# Fitting a minibinder to Ycf40

The binder covers a face of Ycf40 from Synechocystis made of beta strands, neighbouring loops and a glycine-rich C-terminal tail. It is an 89-residue minibinder that meets this surface with its first and third helices.

Target sequence: MTSDPITLLVNGDRQIASSPVTLPDFLQNQGFNLRLIAVEYNGEILHRQFWPETQLQNGDRLEVVTIVGGG

Starting binder: DPNEPDWVMVTLVFKAYRDIQRKIKSGKGVDREELIREKKKVLKMSEEFLKEVEKQLAEAEGMEELREILNYIKNGLKIRMRNLRKLLQ

This is the structural model for those sequences.
Amino acid sequence: MTSDPITLLVNGDRQIASSPVTLPDFLQNQGFNLRLIAVEYNGEILHRQFWPETQLQNGDRLEVVTIVGGG
Amino acid sequence: DPNEPDWVMVTLVFKAYRDIQRKIKSGKGVDREELIREKKKVLKMSEEFLKEVEKQLAEAEGMEELREILNYIKNGLKIRMRNLRKLLQ
Repeated sequence: MTSDPITLLVNGDRQIASSPVTLPDFLQNQGFNLRLIAVEYNGEILHRQFWPETQLQNGDRLEVVTIVGGG
Repeated sequence: DPNEPDWVMVTLVFKAYRDIQRKIKSGKGVDREELIREKKKVLKMSEEFLKEVEKQLAEAEGMEELREILNYIKNGLKIRMRNLRKLLQ
């Protein structure tokens, strides 16, 4: 088992995560409500049916858009 | 897909609001007139998307989970639109 740290850009901020990690697991660990967000993965909108098969890699960029809150 | 919200439009519109807020908070030298035009464009997009959300709600009778998410989207749009209109006054 290799658990290497990876660096992600999440909404413009650097975040450290331990690989391997899937997109939904990462998002839940960050406290997002997966029902109430949309994700842009490396510049492309990633539909949620593809989230479970998405393994995050070093250097990945995520734009996580929440529909709750005041903006 | 009528069984899902339009997640592409959610991304485009809600991200645009976040981008505007980042520009306001950063205080970086963004052209005031350009930002006003951007705000007006985003507001217009929001008004159009809200109409589509309300239409989808009307067509989603009996689809409890879809209706719940659509109401979250609707409320999120309305709050953001209200705040953006205030910024444009």

All structures and effects here come from computation, with none measured by experiment. Each mutant is built on the baseline, the best design so far, and compared with it. Substitutions are always in the binder.

## The edge around the target's I45 and R48

In helix 1, W7 rests on the target's R48 and V8 on its I45. What happens with W7->N and V8->Y together? The mutant is a much poorer predicted binder. N7 still touches R48 and hydrogen bonds to the target's L46 backbone, and Y8 stays on I45, but the binder's F14 and Y72 lose packing elsewhere. Losing the indole or crowding position 8 could be responsible.

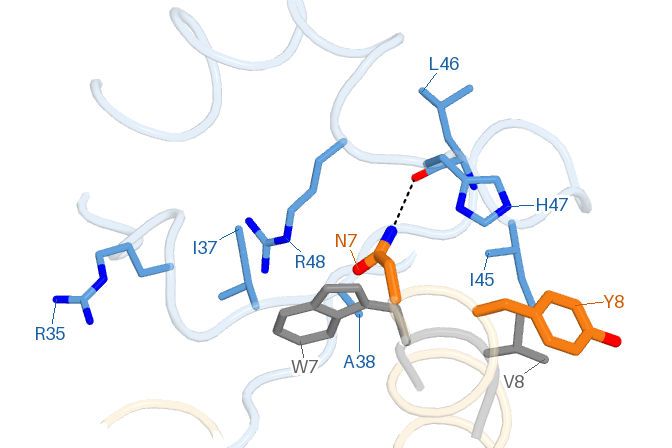
W7->N and V8->Y near the target's I45, L46 and R48, with old side chains gray, new ones orange and target residues blue. In every panel, a dashed line is a polar contact in that particular model; a bond that most other predictions lack is treated as absent in the text.

## The glycine-rich tail and helix 3

N83 only grazes the target's G70. How does N83->W fare? It is predicted to be harmless but no improvement, so the baseline stays. The tryptophan finds no lasting contact, suggesting that this position lies outside the useful interface.

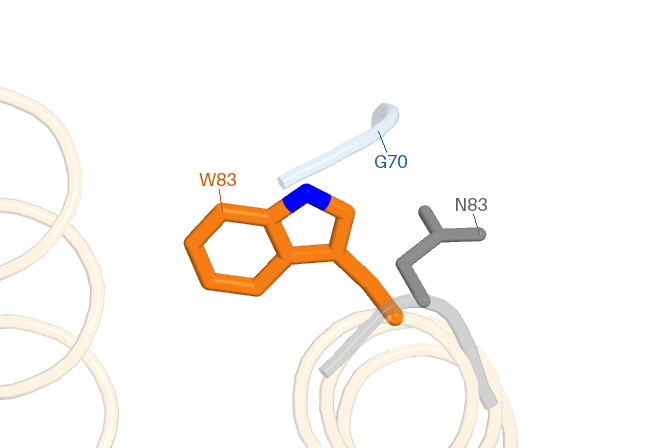
N83->W beside the target's G70.

R80 hydrogen bonds to the backbone of the target's V68 and G69 and lies against its G71. What does the charge reversal R80->E do? It is predicted to be harmful. E80 has no stable contact with the target. A carboxylate cannot donate hydrogen bonds to backbone carbonyls, and it may also be repelled by the target's C-terminus.

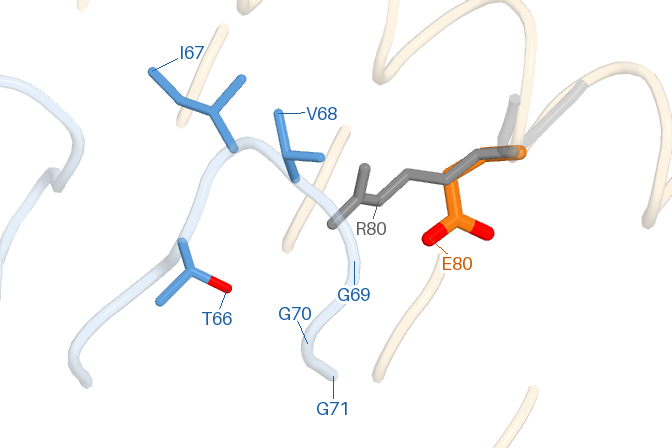
R80->E beside the target's V68, G69 and G71.

The same arginine now changes along with E68, which forms a salt bridge with the target's R35. What comes of E68->F with R80->Q? The result is a better predicted binder, and both substitutions enter the baseline. F68 lies against the target's R35 and L36, Q80 lets go of the tail, and the binder's V10 gains contact with the target's I67. An aromatic ring plausibly suits the leucine and the arginine's aliphatic stem, though neither substitution is tested alone.

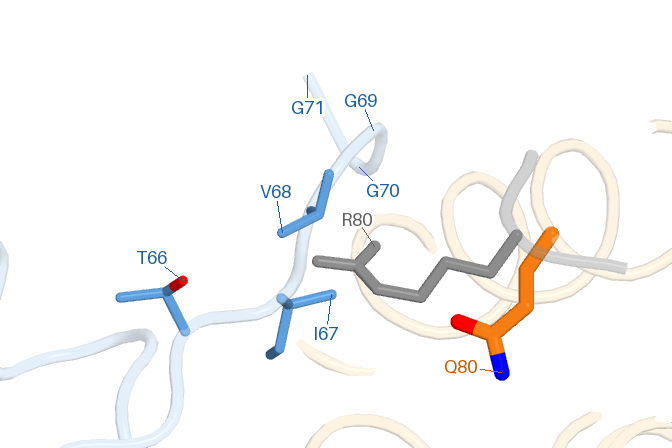
R80->Q beside the target's V68, G69 and G71.

In this baseline, I79 touches the target's G69. How does I79->T compare? It is predicted to be helpful and is carried forward. T79 keeps the contact and adds a hydrogen bond to the G69 backbone. Glycine leaves its backbone exposed, which probably makes a hydroxyl a better partner than hydrocarbon alone.

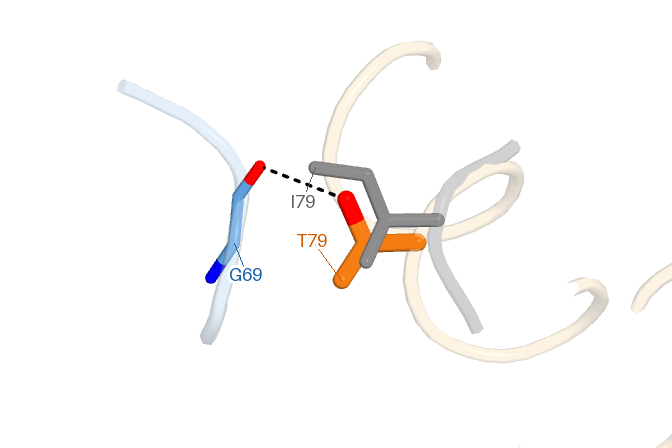
I79->T beside the target's G69.

## The target's last strand and its neighbours

F14 sits on the target's I67, and F68 on its R35 and L36. What follows from F14->V with F68->V? The pair is predicted to be very harmful. V14 touches the target's V65, T66 and I67, while V68 hardly reaches R35 and the binder's V10 loses I67. Valines probably bury less surface than the rings, but this mutant cannot apportion the damage.

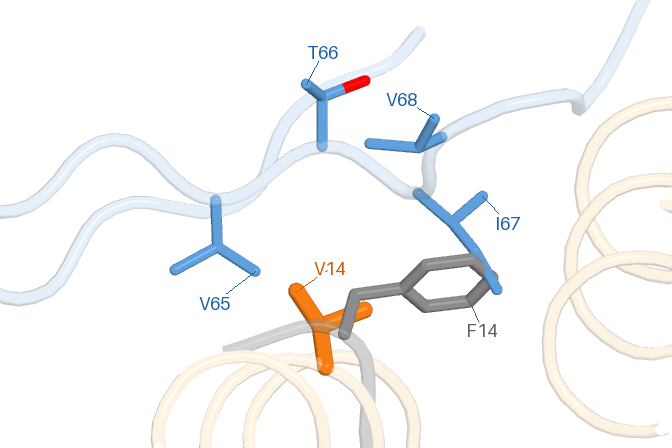
F14->V near the target's V65, T66 and I67.

R22 hydrogen bonds to the backbone of the target's N11. Does R22->K make a difference? Predicted binding is about the same, and arginine stays. K22 merely brushes N11, so that hydrogen bond seems to contribute little.

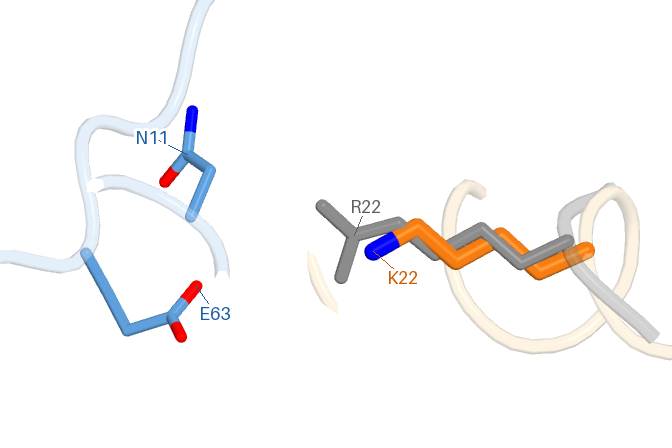
R22->K near the target's N11 and E63.

R18 forms a salt bridge with the target's E63 and hydrogen bonds to its N11 and V64 backbone, while F14 rests on its I67. What about F14->L with R18->M? This makes a far poorer predicted binder. L14 touches the target's V65 and I67, but M18 makes no lasting contact. Methionine cannot sustain the polar network, a likely cost, although losing the ring may matter too.

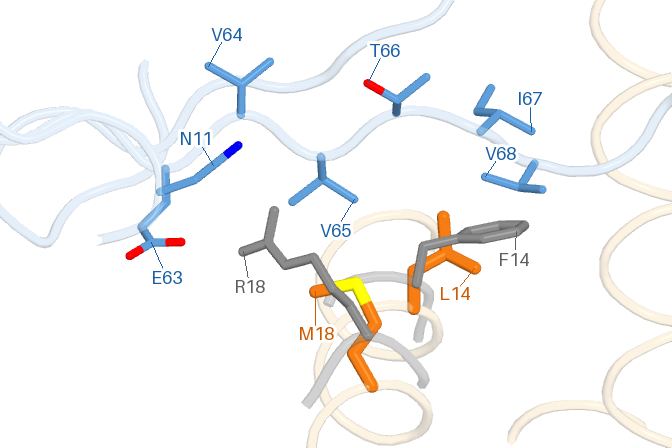
F14->L and R18->M near the target's N11, E63, V64, V65 and I67.

Returning to R18 and those polar partners, what does R18->K do? The substitution is predicted to be neutral, leaving the baseline as it is. K18 keeps the salt bridge to the target's E63 and the hydrogen bonds to its N11 and V64. A long, positively charged donor appears to be sufficient here.

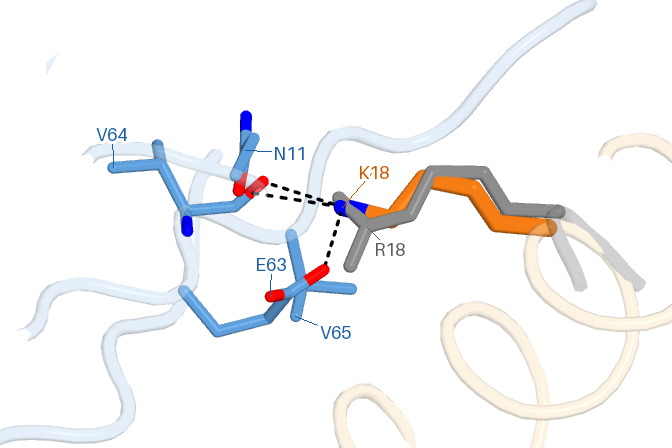
R18->K near the target's N11, E63 and V64.

F14 is still the ring on the target's I67. How does F14->V behave by itself? It is predicted to be severely harmful. V14 spreads its contacts over the target's V65, T66 and I67, but the binder's V10 and I73 both lose I67. The ring may organize the packing around that residue, which would fit every mutant that replaces it with a smaller aliphatic side chain.

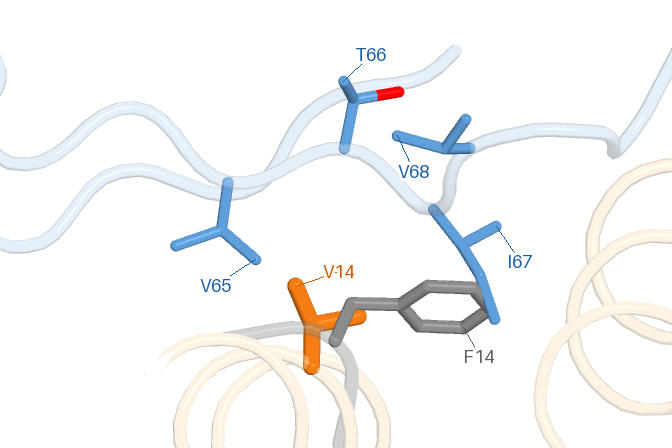
F14->V near the target's V65, T66, I67 and V68.

One helical turn away, V10 also touches the target's I67. What is the effect of one extra carbon, V10->I? The mutant is a poorer predicted binder. I10 remains on I67, yet the binder's W7, F68 and I69 all lose the target's L36. The added bulk may shift a closely fitted interface.

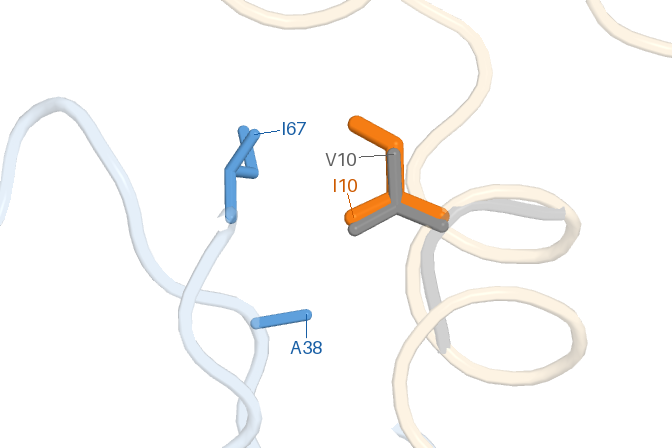
V10->I near the target's A38 and I67.

## The loop at the target's R35 and L36

Y72 spans the target's L36, I67, G70 and G71, whereas M81 has no lasting target contact. Where do Y72->K and M81->K lead? Together they are predicted to be harmful. K72 retains only L36, which the binder's W7, F68 and I69 lose, and K81 stays clear of the target. A narrow lysine probably covers this patch less well than tyrosine, though an effect of M81->K on the fold cannot be excluded.

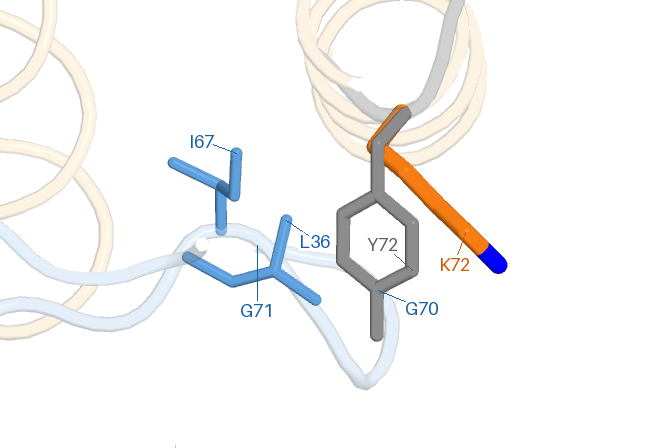
Y72->K near the target's L36, I67, G70 and G71.

I69 lies against the target's L36. How does I69->H turn out? Histidine gives a poorer predicted binder. H69 hydrogen bonds to the target's R35 backbone but leaves L36, and the binder's W7 loses the target's L36 and I37. The new bond apparently does not repay the lost hydrophobic packing.

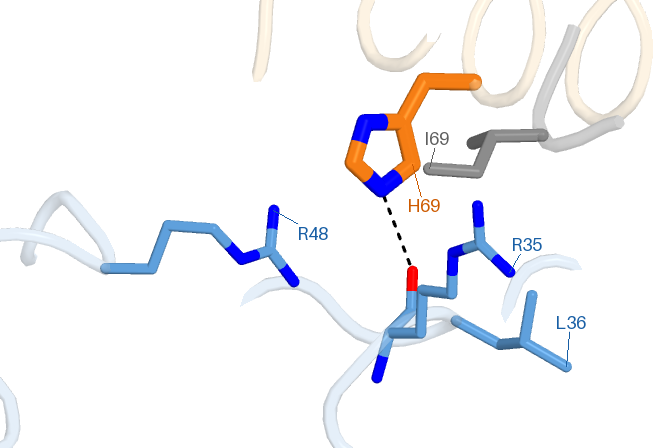
I69->H near the target's R35 and L36.

The binder's E65 forms a salt bridge with the target's R35. What changes with E65->I? Predicted binding hardly moves, and glutamate is retained. I65 rests against R35 instead, suggesting that nonpolar contact can stand in for this charge pair.

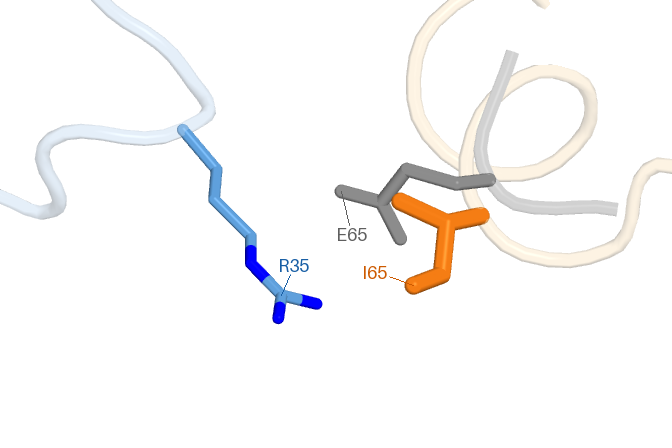
E65->I beside the target's R35.

## The sheet face and the tail

The binder's T11 touches the target's E40 and I45. What does T11->F bring? It yields a better predicted binder and joins the baseline. F11 keeps those partners and extends over the target's A38, V39, E63 and V65. The ring likely covers sheet surface that threonine cannot reach, outweighing the loss of the salt bridge between the binder's K15 and the target's E40.

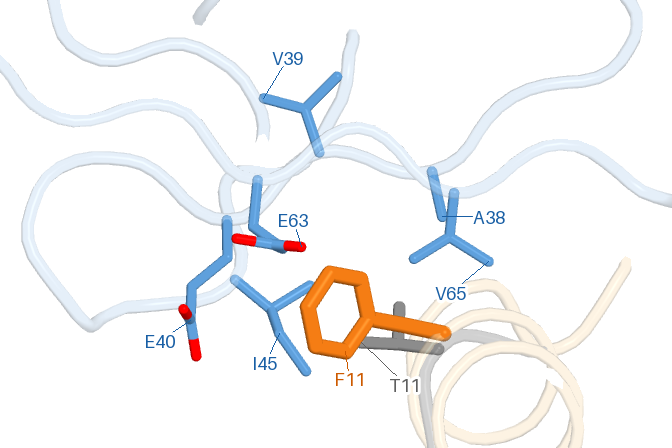
T11->F over the target's A38, V39, E40, I45, E63 and V65.

N75 touches the target's G70 and hydrogen bonds to its backbone. How does N75->V compare? It is predicted to be harmless, with no gain, so asparagine remains. V75 keeps the contact without the hydrogen bond, which therefore seems dispensable.

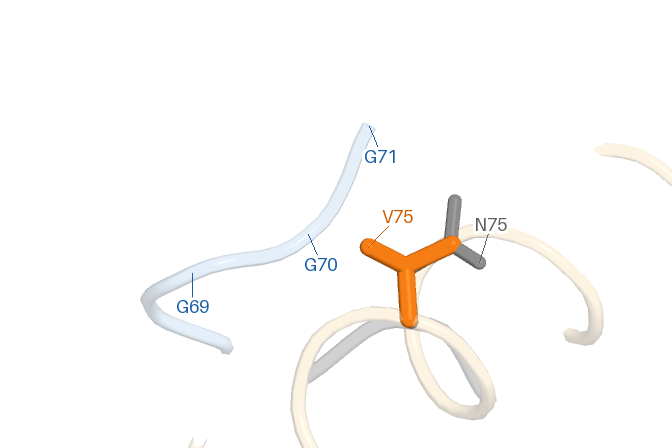
N75->V beside the target's G69, G70 and G71.

## The whole interface

The best design carries T11->F, E68->F, I79->T and R80->Q. It is a far better predicted binder than the starting design, and its interface is modelled with confidence.

Final binder: DPNEPDWVMVFLVFKAYRDIQRKIKSGKGVDREELIREKKKVLKMSEEFLKEVEKQLAEAEGMEELRFILNYIKNGLKTQMRNLRKLLQ

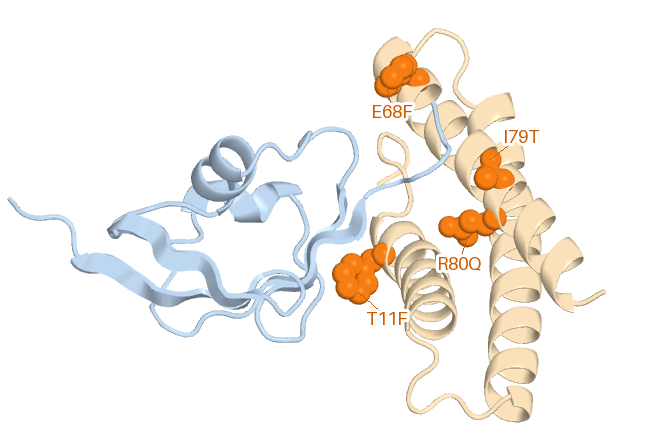
The final complex, with the target pale blue, the binder pale orange and side chains that differ from the start as orange spheres.

## What Ycf40 wants from a binder

The predictions favor a hydrophobic, largely aromatic centre. The binder's F11 covers the sheet, while W7, V10, F14, Y72 and I73 gather around the target's I67. F14 has the clearest case for keeping its ring, and position 10 prefers valine to isoleucine. Near the target's R35 and L36, isoleucine is favored over histidine at binder position 69, and F68 with Q80 is favored as a pair.

Among polar contacts, the models favor arginine or lysine at binder position 18, facing the target's E63 and V64 backbone. Threonine is favored at 79, although its hydrogen bond to the tail is not a steady feature of the final model. Binder positions 22, 65, 75 and 83 tolerate the substitutions tried.

The predictions argue against shrinking F14, adding bulk at 10, or placing histidine at 69 or glutamate at 80. They also disfavor the mutants that replace W7, R18 with methionine, or Y72, although each of those carries a second substitution. A new hydrogen bond is unlikely to help here if it comes at the expense of hydrophobic packing.